# A nanobody on a NUDIX hydrolase

The surface covered by this nanobody belongs to a NUDIX hydrolase from Micrococcales. It consists of loops rich in proline and aromatic residues, beside strands that carry both nonpolar and charged side chains. All structures and outcomes here were computed, and none was measured at the bench.

Target sequence: MPGDHRQDADGPRLIDARDDPPWLPPGSRAEIWASSAAPRPTGLVRLALRRDDAVFCAPREDGRLDLPTRAVAPDDPDGHGAARALARDILGEPGALTGPIGFVRNVVPDPDAGYPWPVPLAHFTLWAATGGPAVPGEWLPLAVDSPLRDQHWFPLLAS

Starting nanobody: QVQLQESGGGLVQAGGSLRLSCAVSGSISSYDALGWYRQAPGKQREFVASIILGGWTNYRDSVKGRFTISRDNAKNTVYLQMNSLKPEDTAVYYCNAQDARDAGGRGGDQYWGQGTQVTVSS

The two are predicted to dock like this:
């Protein structure tokens, strides 16, 4: 082999970033990354279960439909355990995960600002899966006029 | 209606301890985050401690190692154990909950208790 073997990296790709978003403390930044890596620390995982141009959604505690979610414990800092448990809950079996596809990263440099997720970096990671849901929910479209289009993770499924 | 009710405040000598409790109406698990803030007379309300649904905790630097936040999901209660209290800890302490409206980092509506007075005498 040549002494330099370049791989087409699946390394993180920045999709979007916003400085000083109004939902974060002053001086903070919100980022969206496409990545096959599970970053640390992750505060919450989402499950992306696709069928054609639709994704499975379930009601959150407030009744709004979102991708299924699971909170991540500190002893599972990349959220892999939470993602497996979430797949088990939604699909009946944990083995359907195919891996991370991206994350939101909130950069909050002020530890006294009252931001409740991990500081200075909090990640919210999207995990892909296959199979059919074993729980009630709806299949919502991923088209440009999707009702999901304003969700911060939506560009990860359009890419 | 979300209702938060604090208890456990009082007068204590410097170096002493208090445990605050906050009873949360409904299921405590429906909130992304629970926390404690405090406000001394003439000052802005300031963050003290938080705990998110998965168990991550954050603390204001000045209370790290002295205060411990915890939750009991079965009792729908969040606690603040305050040790090695100092006169500068004197304030009204407020319980706070942030709902899961925008789970994954954009925050949601916040809800506040009525507060409980903590007074630390020297």

Numbering runs sequentially along each chain, without an antibody scheme. In the starting model, the binder's CDR2 lay against the target loop containing Y115, P116 and W117, while framework residues met target D112. Each trial mutated the incumbent, meaning the best design so far, and was compared with it.

## CDR3 and the rim of the site

Trial 1 combined S30K in CDR1 with G104I in CDR3. Binder S30 had grazed target E61, and G104 had grazed target W117 and F124. Introducing the pair sharply lowered predicted affinity, and it was dropped. No reliable pose emerged. Isoleucine may have crowded the site or restricted a turn that glycine allowed, but its effect could not be separated from the lysine's.

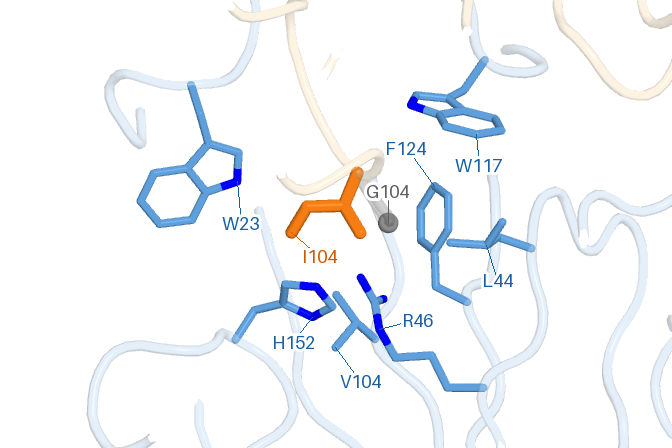
Binder G104I near target W23, W117 and F124, with the old side chain in gray, the new one in orange and target residues in blue. These views use one predicted model apiece and draw its polar contacts as dashes; the text goes by what most predictions agree on, which may be fewer bonds.

Trial 2 made A103G and G107N, both in CDR3. Binder A103 had lightly touched target R46 and H152, while G107 had no lasting contact. In the presence of these mutations, modelled binding appeared greatly diminished, and the starting design stayed. The variant could not be placed with confidence, leaving no contacts to explain the loss.

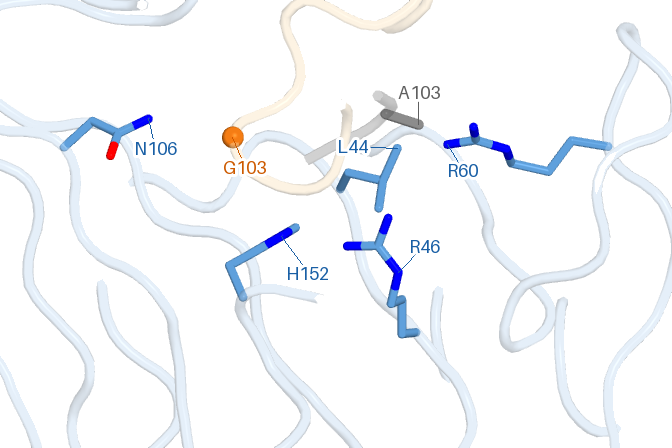
Binder A103G near target R46, N106 and H152, with the variant laid onto the earlier design's pose.

Trial 3 joined A103G to G54A in CDR2 and Q98F in CDR3. Binder G54 had skimmed the target from A71 to P74, and Q98 had just reached target P116. The binder bearing all three was predicted to stick far worse than the incumbent and was set aside. Its pose was uncertain, and no single mutation could be blamed.

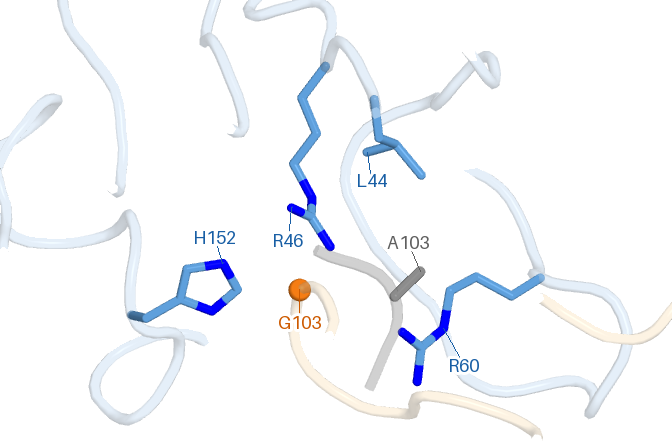
Binder A103G beside target L44, R46, R60 and H152, with the variant superposed on the earlier pose.

## CDR2 and its neighbouring loops

Trial 4 combined I52V with A103G and G107N. Binder I52, in CDR2, had rested against target P116 and W117, whereas the other two positions had made little or no contact. Introducing this set raised predicted affinity, and all three mutations were carried forward.

V52 kept the same partners. The backbone of G103 hydrogen-bonded to target N106 and Y115, N107 met target W23, and binder R101 gained contact with target T69. Only I52V distinguished this variant from trial 2, so valine made the difference in this background. Being one carbon smaller, it may have let the loops settle more comfortably, although its own contacts did not reveal why.

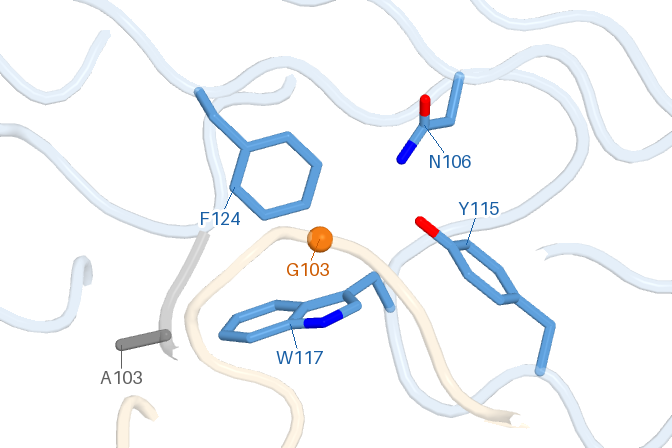
Binder A103G among target N106, Y115, W117 and F124, with the old binder laid onto the new pose.

Trial 5 made L53K, N58I and N107Q. Binder L53 had leaned on target A71 and N107 on target W23, while N58 had hydrogen-bonded to the backbone of target Y115, P116 and W117. With these mutations present, computed binding appeared much weaker, and the incumbent stood. There was no dependable pose. Isoleucine cannot replace an amide's hydrogen bonds, which made N58I a plausible cause, though putting a lysine beside nonpolar target A71 could also have hurt.

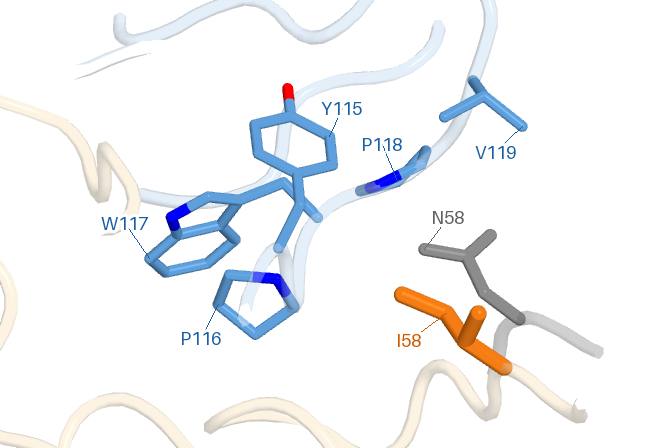
Binder N58I beside the target loop from Y115 to V119.

Trial 6 paired S30G with G54A. The old residues had only brushed the target, S30 at E61 and G54 along A71 to P74. The binder bearing this pair was predicted to hold far less well than the incumbent and was discarded. It had no convincing placement, and such slight earlier contacts did not explain so large a drop.

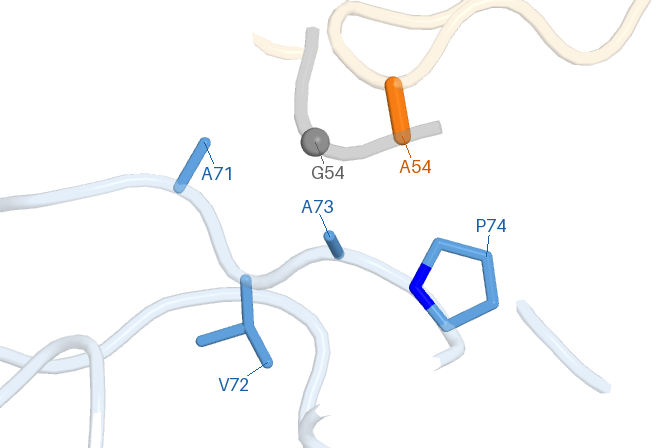
Binder G54A beside target A71, V72, A73 and P74.

Trial 7 brought together Y31S, G54A and G103Y. Binder Y31, in CDR1, had no steady partner, G54 lay lightly against target A71 to P74, and G103 made its backbone bonds to target N106 and Y115. Introducing the three increased predicted affinity, and this variant became the incumbent.

S31 now grazed target L44, A71 and W117, A54 sat against target A71, and Y103 lay against target F124. Binder W56 gained contact with target A73 and W117, and binder A100 with target P116. Binder S50 and L53 lost their packing, while binder D99 was no longer close to the like charge of target D62. Added nonpolar contact and reduced repulsion could both have helped, but no mutation was isolated. G54A, present in two earlier losses, was evidently acceptable in this company.

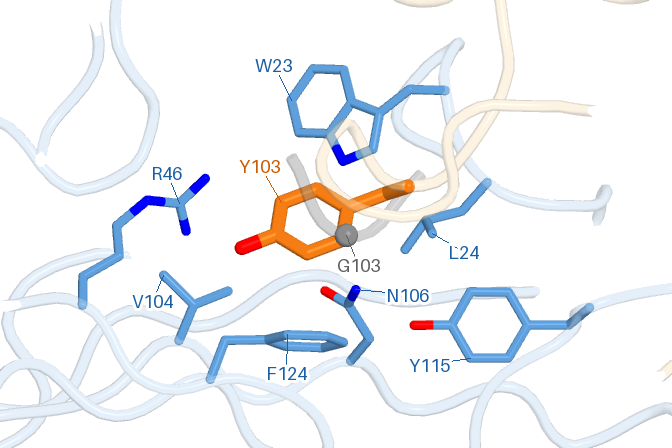
Binder G103Y among target W23, R46, N106, Y115 and F124.

## The aromatic loop and the charged patch

Trial 8 made S27I in CDR1 and G104P in CDR3. Binder S27 had been in marginal contact with target E61, and G104 with target W23. In their presence, predicted binding appeared essentially unaffected, so the incumbent was retained. I27 packed against target E61, and P104 against target Y115 and P116. The extra contact brought no clear benefit, perhaps because covering a carboxylate or constraining the loop carried a compensating cost.

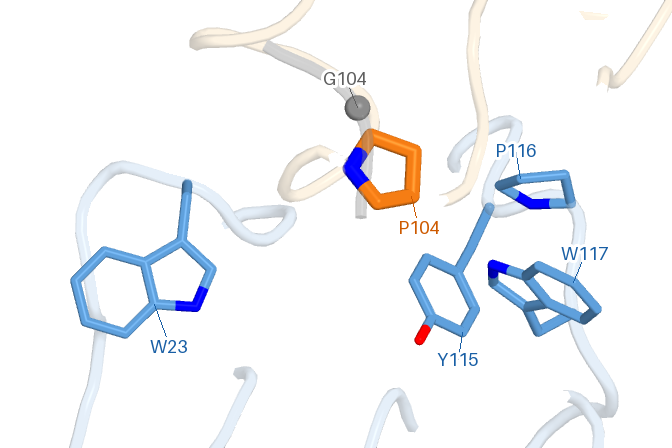
Binder G104P near target W23, Y115, P116 and W117.

Trial 9 combined A33W, N58V and R101Y. Binder A33 had touched target P116, and N58 had bonded to that loop's backbone. Binder R101 had stretched across target L44, R60 and T69, forming a salt bridge with target E61 despite the nearby positive charge of target R60. The binder bearing these mutations was expected to stick far worse than the incumbent and was not kept. Without a trustworthy pose, the possible causes included tryptophan's bulk, the missing amide and the missing positive charge.

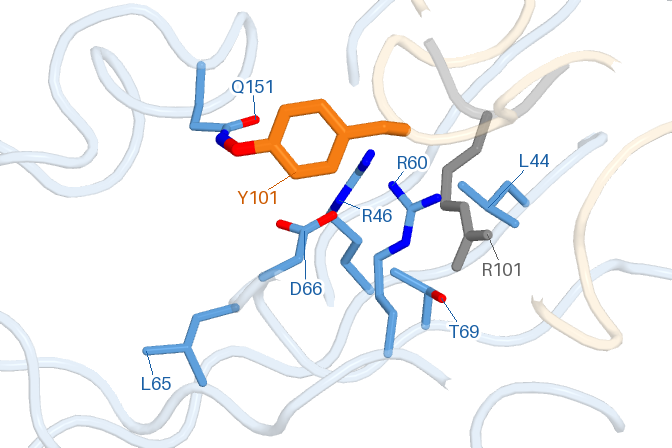
Binder R101Y near target L44, R46, R60 and T69.

Trial 10 made D99E and R101G in CDR3. Binder D99 had formed a salt bridge with target R60, complementing the one between binder R101 and target E61. Introducing the pair greatly reduced predicted affinity, and both were dropped. Neither new residue held a steady contact, and binder A100 lost its packing against target P116 and its backbone bond to target W117. New backbone bonds farther along CDR3, to target N106, Y115 and W23, did not compensate. Glutamate kept the charge without keeping the bridge, suggesting that side-chain length or support from binder R101 mattered.

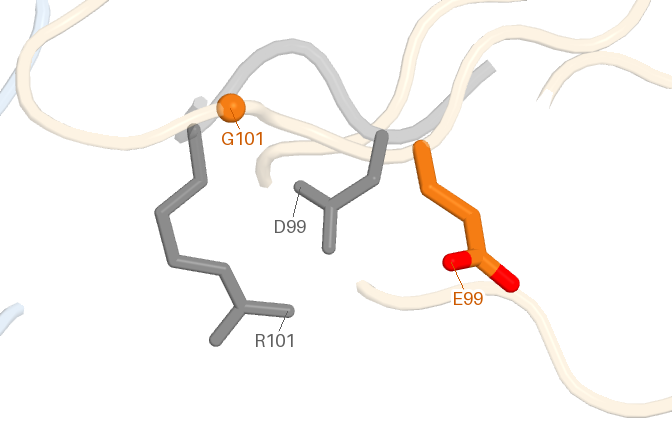
Binder R101G and D99E, with the old binder laid onto the new pose and no target residue close enough to be drawn.

Trial 11 paired S30V with N58L. Binder S30 by then grazed target A71, and N58 still bonded to the backbone of target Y115 to W117. With this pair present, modelled binding appeared severely diminished, and the incumbent remained. V30 grazed the same alanine, but L58 only brushed target P111 and Y115, and the salt bridge from binder R60 to target D112 disappeared.

The lost amide was the likeliest cause, since a hydrocarbon side chain cannot satisfy exposed backbone groups. Isoleucine, valine and leucine at position 58 had each accompanied a large loss, although none was tried alone.

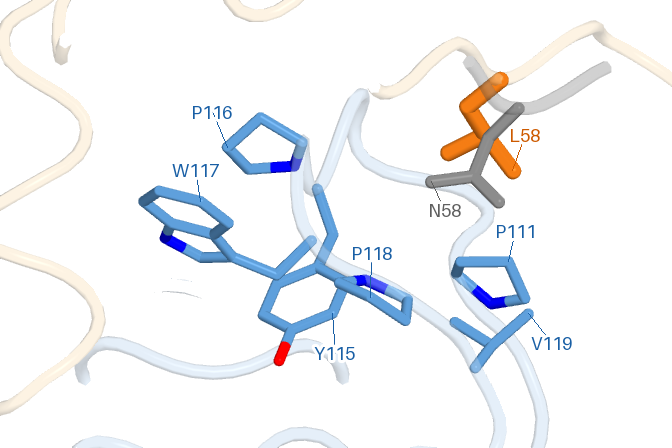
Binder N58L beside target P111, Y115, P116 and W117.

## CDR1 and the body of CDR3

Trial 12 made S27T, S31D and N107S. Binder S27 had lightly touched target E61, S31 had skimmed target L44, A71 and W117, and N107 no longer had a steady partner. The binder bearing these mutations was predicted to stick worse than the incumbent and was set aside.

T27 still grazed target E61, and S107 just reached target W23. D31 hydrogen-bonded to target T69 and the backbone of target A71, while binder Y103 gained a backbone bond to target N106 and contact with target W117. These gains did not explain the decline, though stripping water from aspartate may have cost more than its bonds returned.

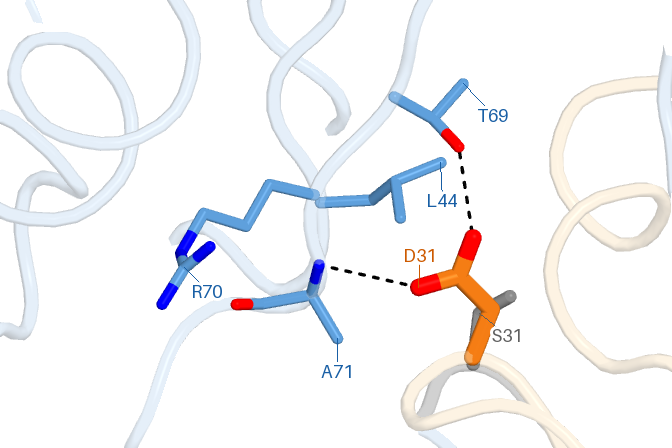
Binder S31D near target L44, T69, R70 and A71.

Trial 13 combined D99A with A100L. Binder D99 had paired with target R60, while A100 had nestled against target P116 and W117, bonding to the latter through its own backbone. Introducing these mutations lowered computed affinity steeply, and neither was retained.

L100 kept the packing partners, but A99 had no steady contact. Binder R101 lost its contact with target R60 and its bridge to target E61, and lay near the like charge of target R64. New hydrogen bonds from binder Y103 to target N106 and W153 did not rescue the variant. As in trial 10, disrupted charge pairing seemed the likely reason.

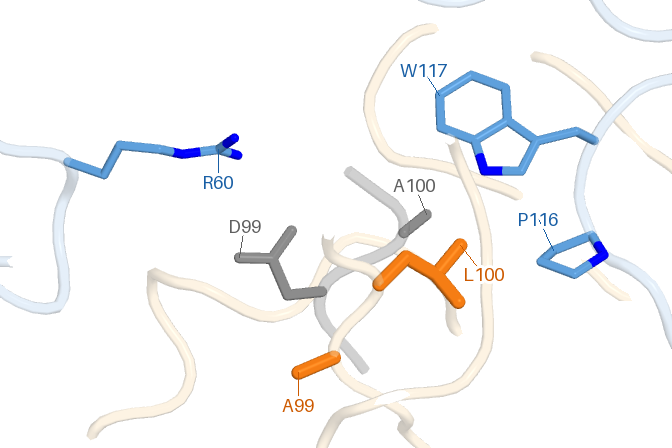
Binder A100L and D99A beside target R60, P116 and W117.

Trial 14 made A100F and G104L. Binder A100 had sat against target P116 and W117, and G104 had brushed target W23. In the presence of the pair, predicted binding appeared diminished, and the incumbent stayed. F100 lay against target Y115 and P116, without the packing or backbone bond to target W117, while L104 still only brushed target W23. The phenyl ring may have been too large to let the binder's backbone approach as before.

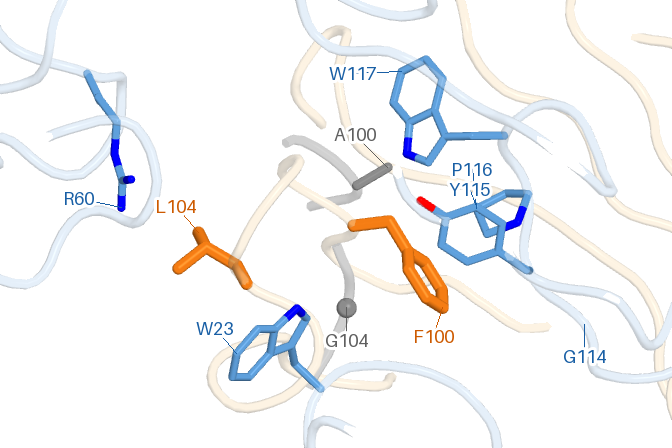
Binder A100F and G104L near target W23, Y115, P116 and W117.

Trial 15 paired I28L in CDR1 with Q98F in CDR3. Binder I28 had no lasting target contact, and Q98 had just reached target G114. The binder bearing both was predicted to stick better than the incumbent and replaced it.

L28 likewise made no steady contact, whereas F98 packed against target P116, which binder A33 no longer did. An aromatic ring suits the face of a proline, making Q98F an attractive explanation, but I28L could have contributed through loop shape. Q98F had also been part of the large loss in trial 3, so it did not guarantee a gain.

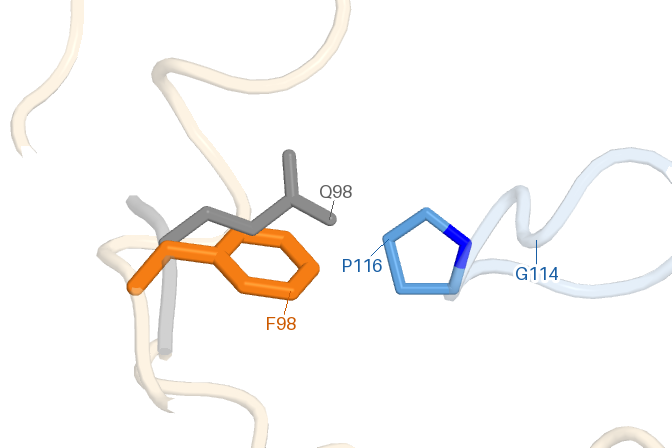
Binder Q98F beside target G114 and P116.

## The interface as a whole

The best design came from trial 15, and its predicted binding was far better than that of the start. It carried I28L, Y31S, I52V, G54A, Q98F, A103Y and G107N.

Final nanobody: QVQLQESGGGLVQAGGSLRLSCAVSGSLSSSDALGWYRQAPGKQREFVASIVLAGWTNYRDSVKGRFTISRDNAKNTVYLQMNSLKPEDTAVYYCNAFDARDYGGRNGDQYWGQGTQVTVSS

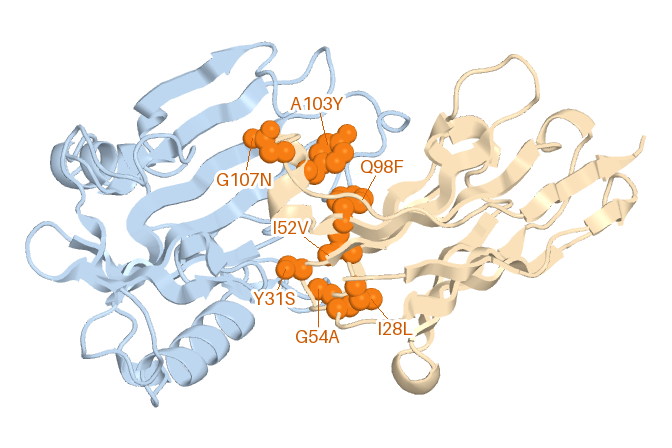
The whole final complex, with the target in pale blue, the binder in pale orange and side chains that differ from the start as orange spheres.

The predictions favored a binder that surrounded target P116 and W117 with well-fitted nonpolar groups: compact side chains at binder positions 52 and 100, and aromatic rings at 56 and 98. Binder A54 extended this surface to target A71, and the amide of binder N58 engaged the target loop's backbone. In the framework, binder F47 covered target D112 and G114, while binder R60 paired with target D112.

Across the charged patch, they favored alternating charges in CDR3, with binder D99 facing target R60, binder R101 facing target E61, and binder D102 facing target R60 and R64. Because mutations came in groups, the cautions are inferences: avoid hydrophobic replacements at binder position 58, disturbance of the charged residues at 99 and 101, and bulky side chains at 100. Extra contacts at the rim did not make up for losing these central interactions.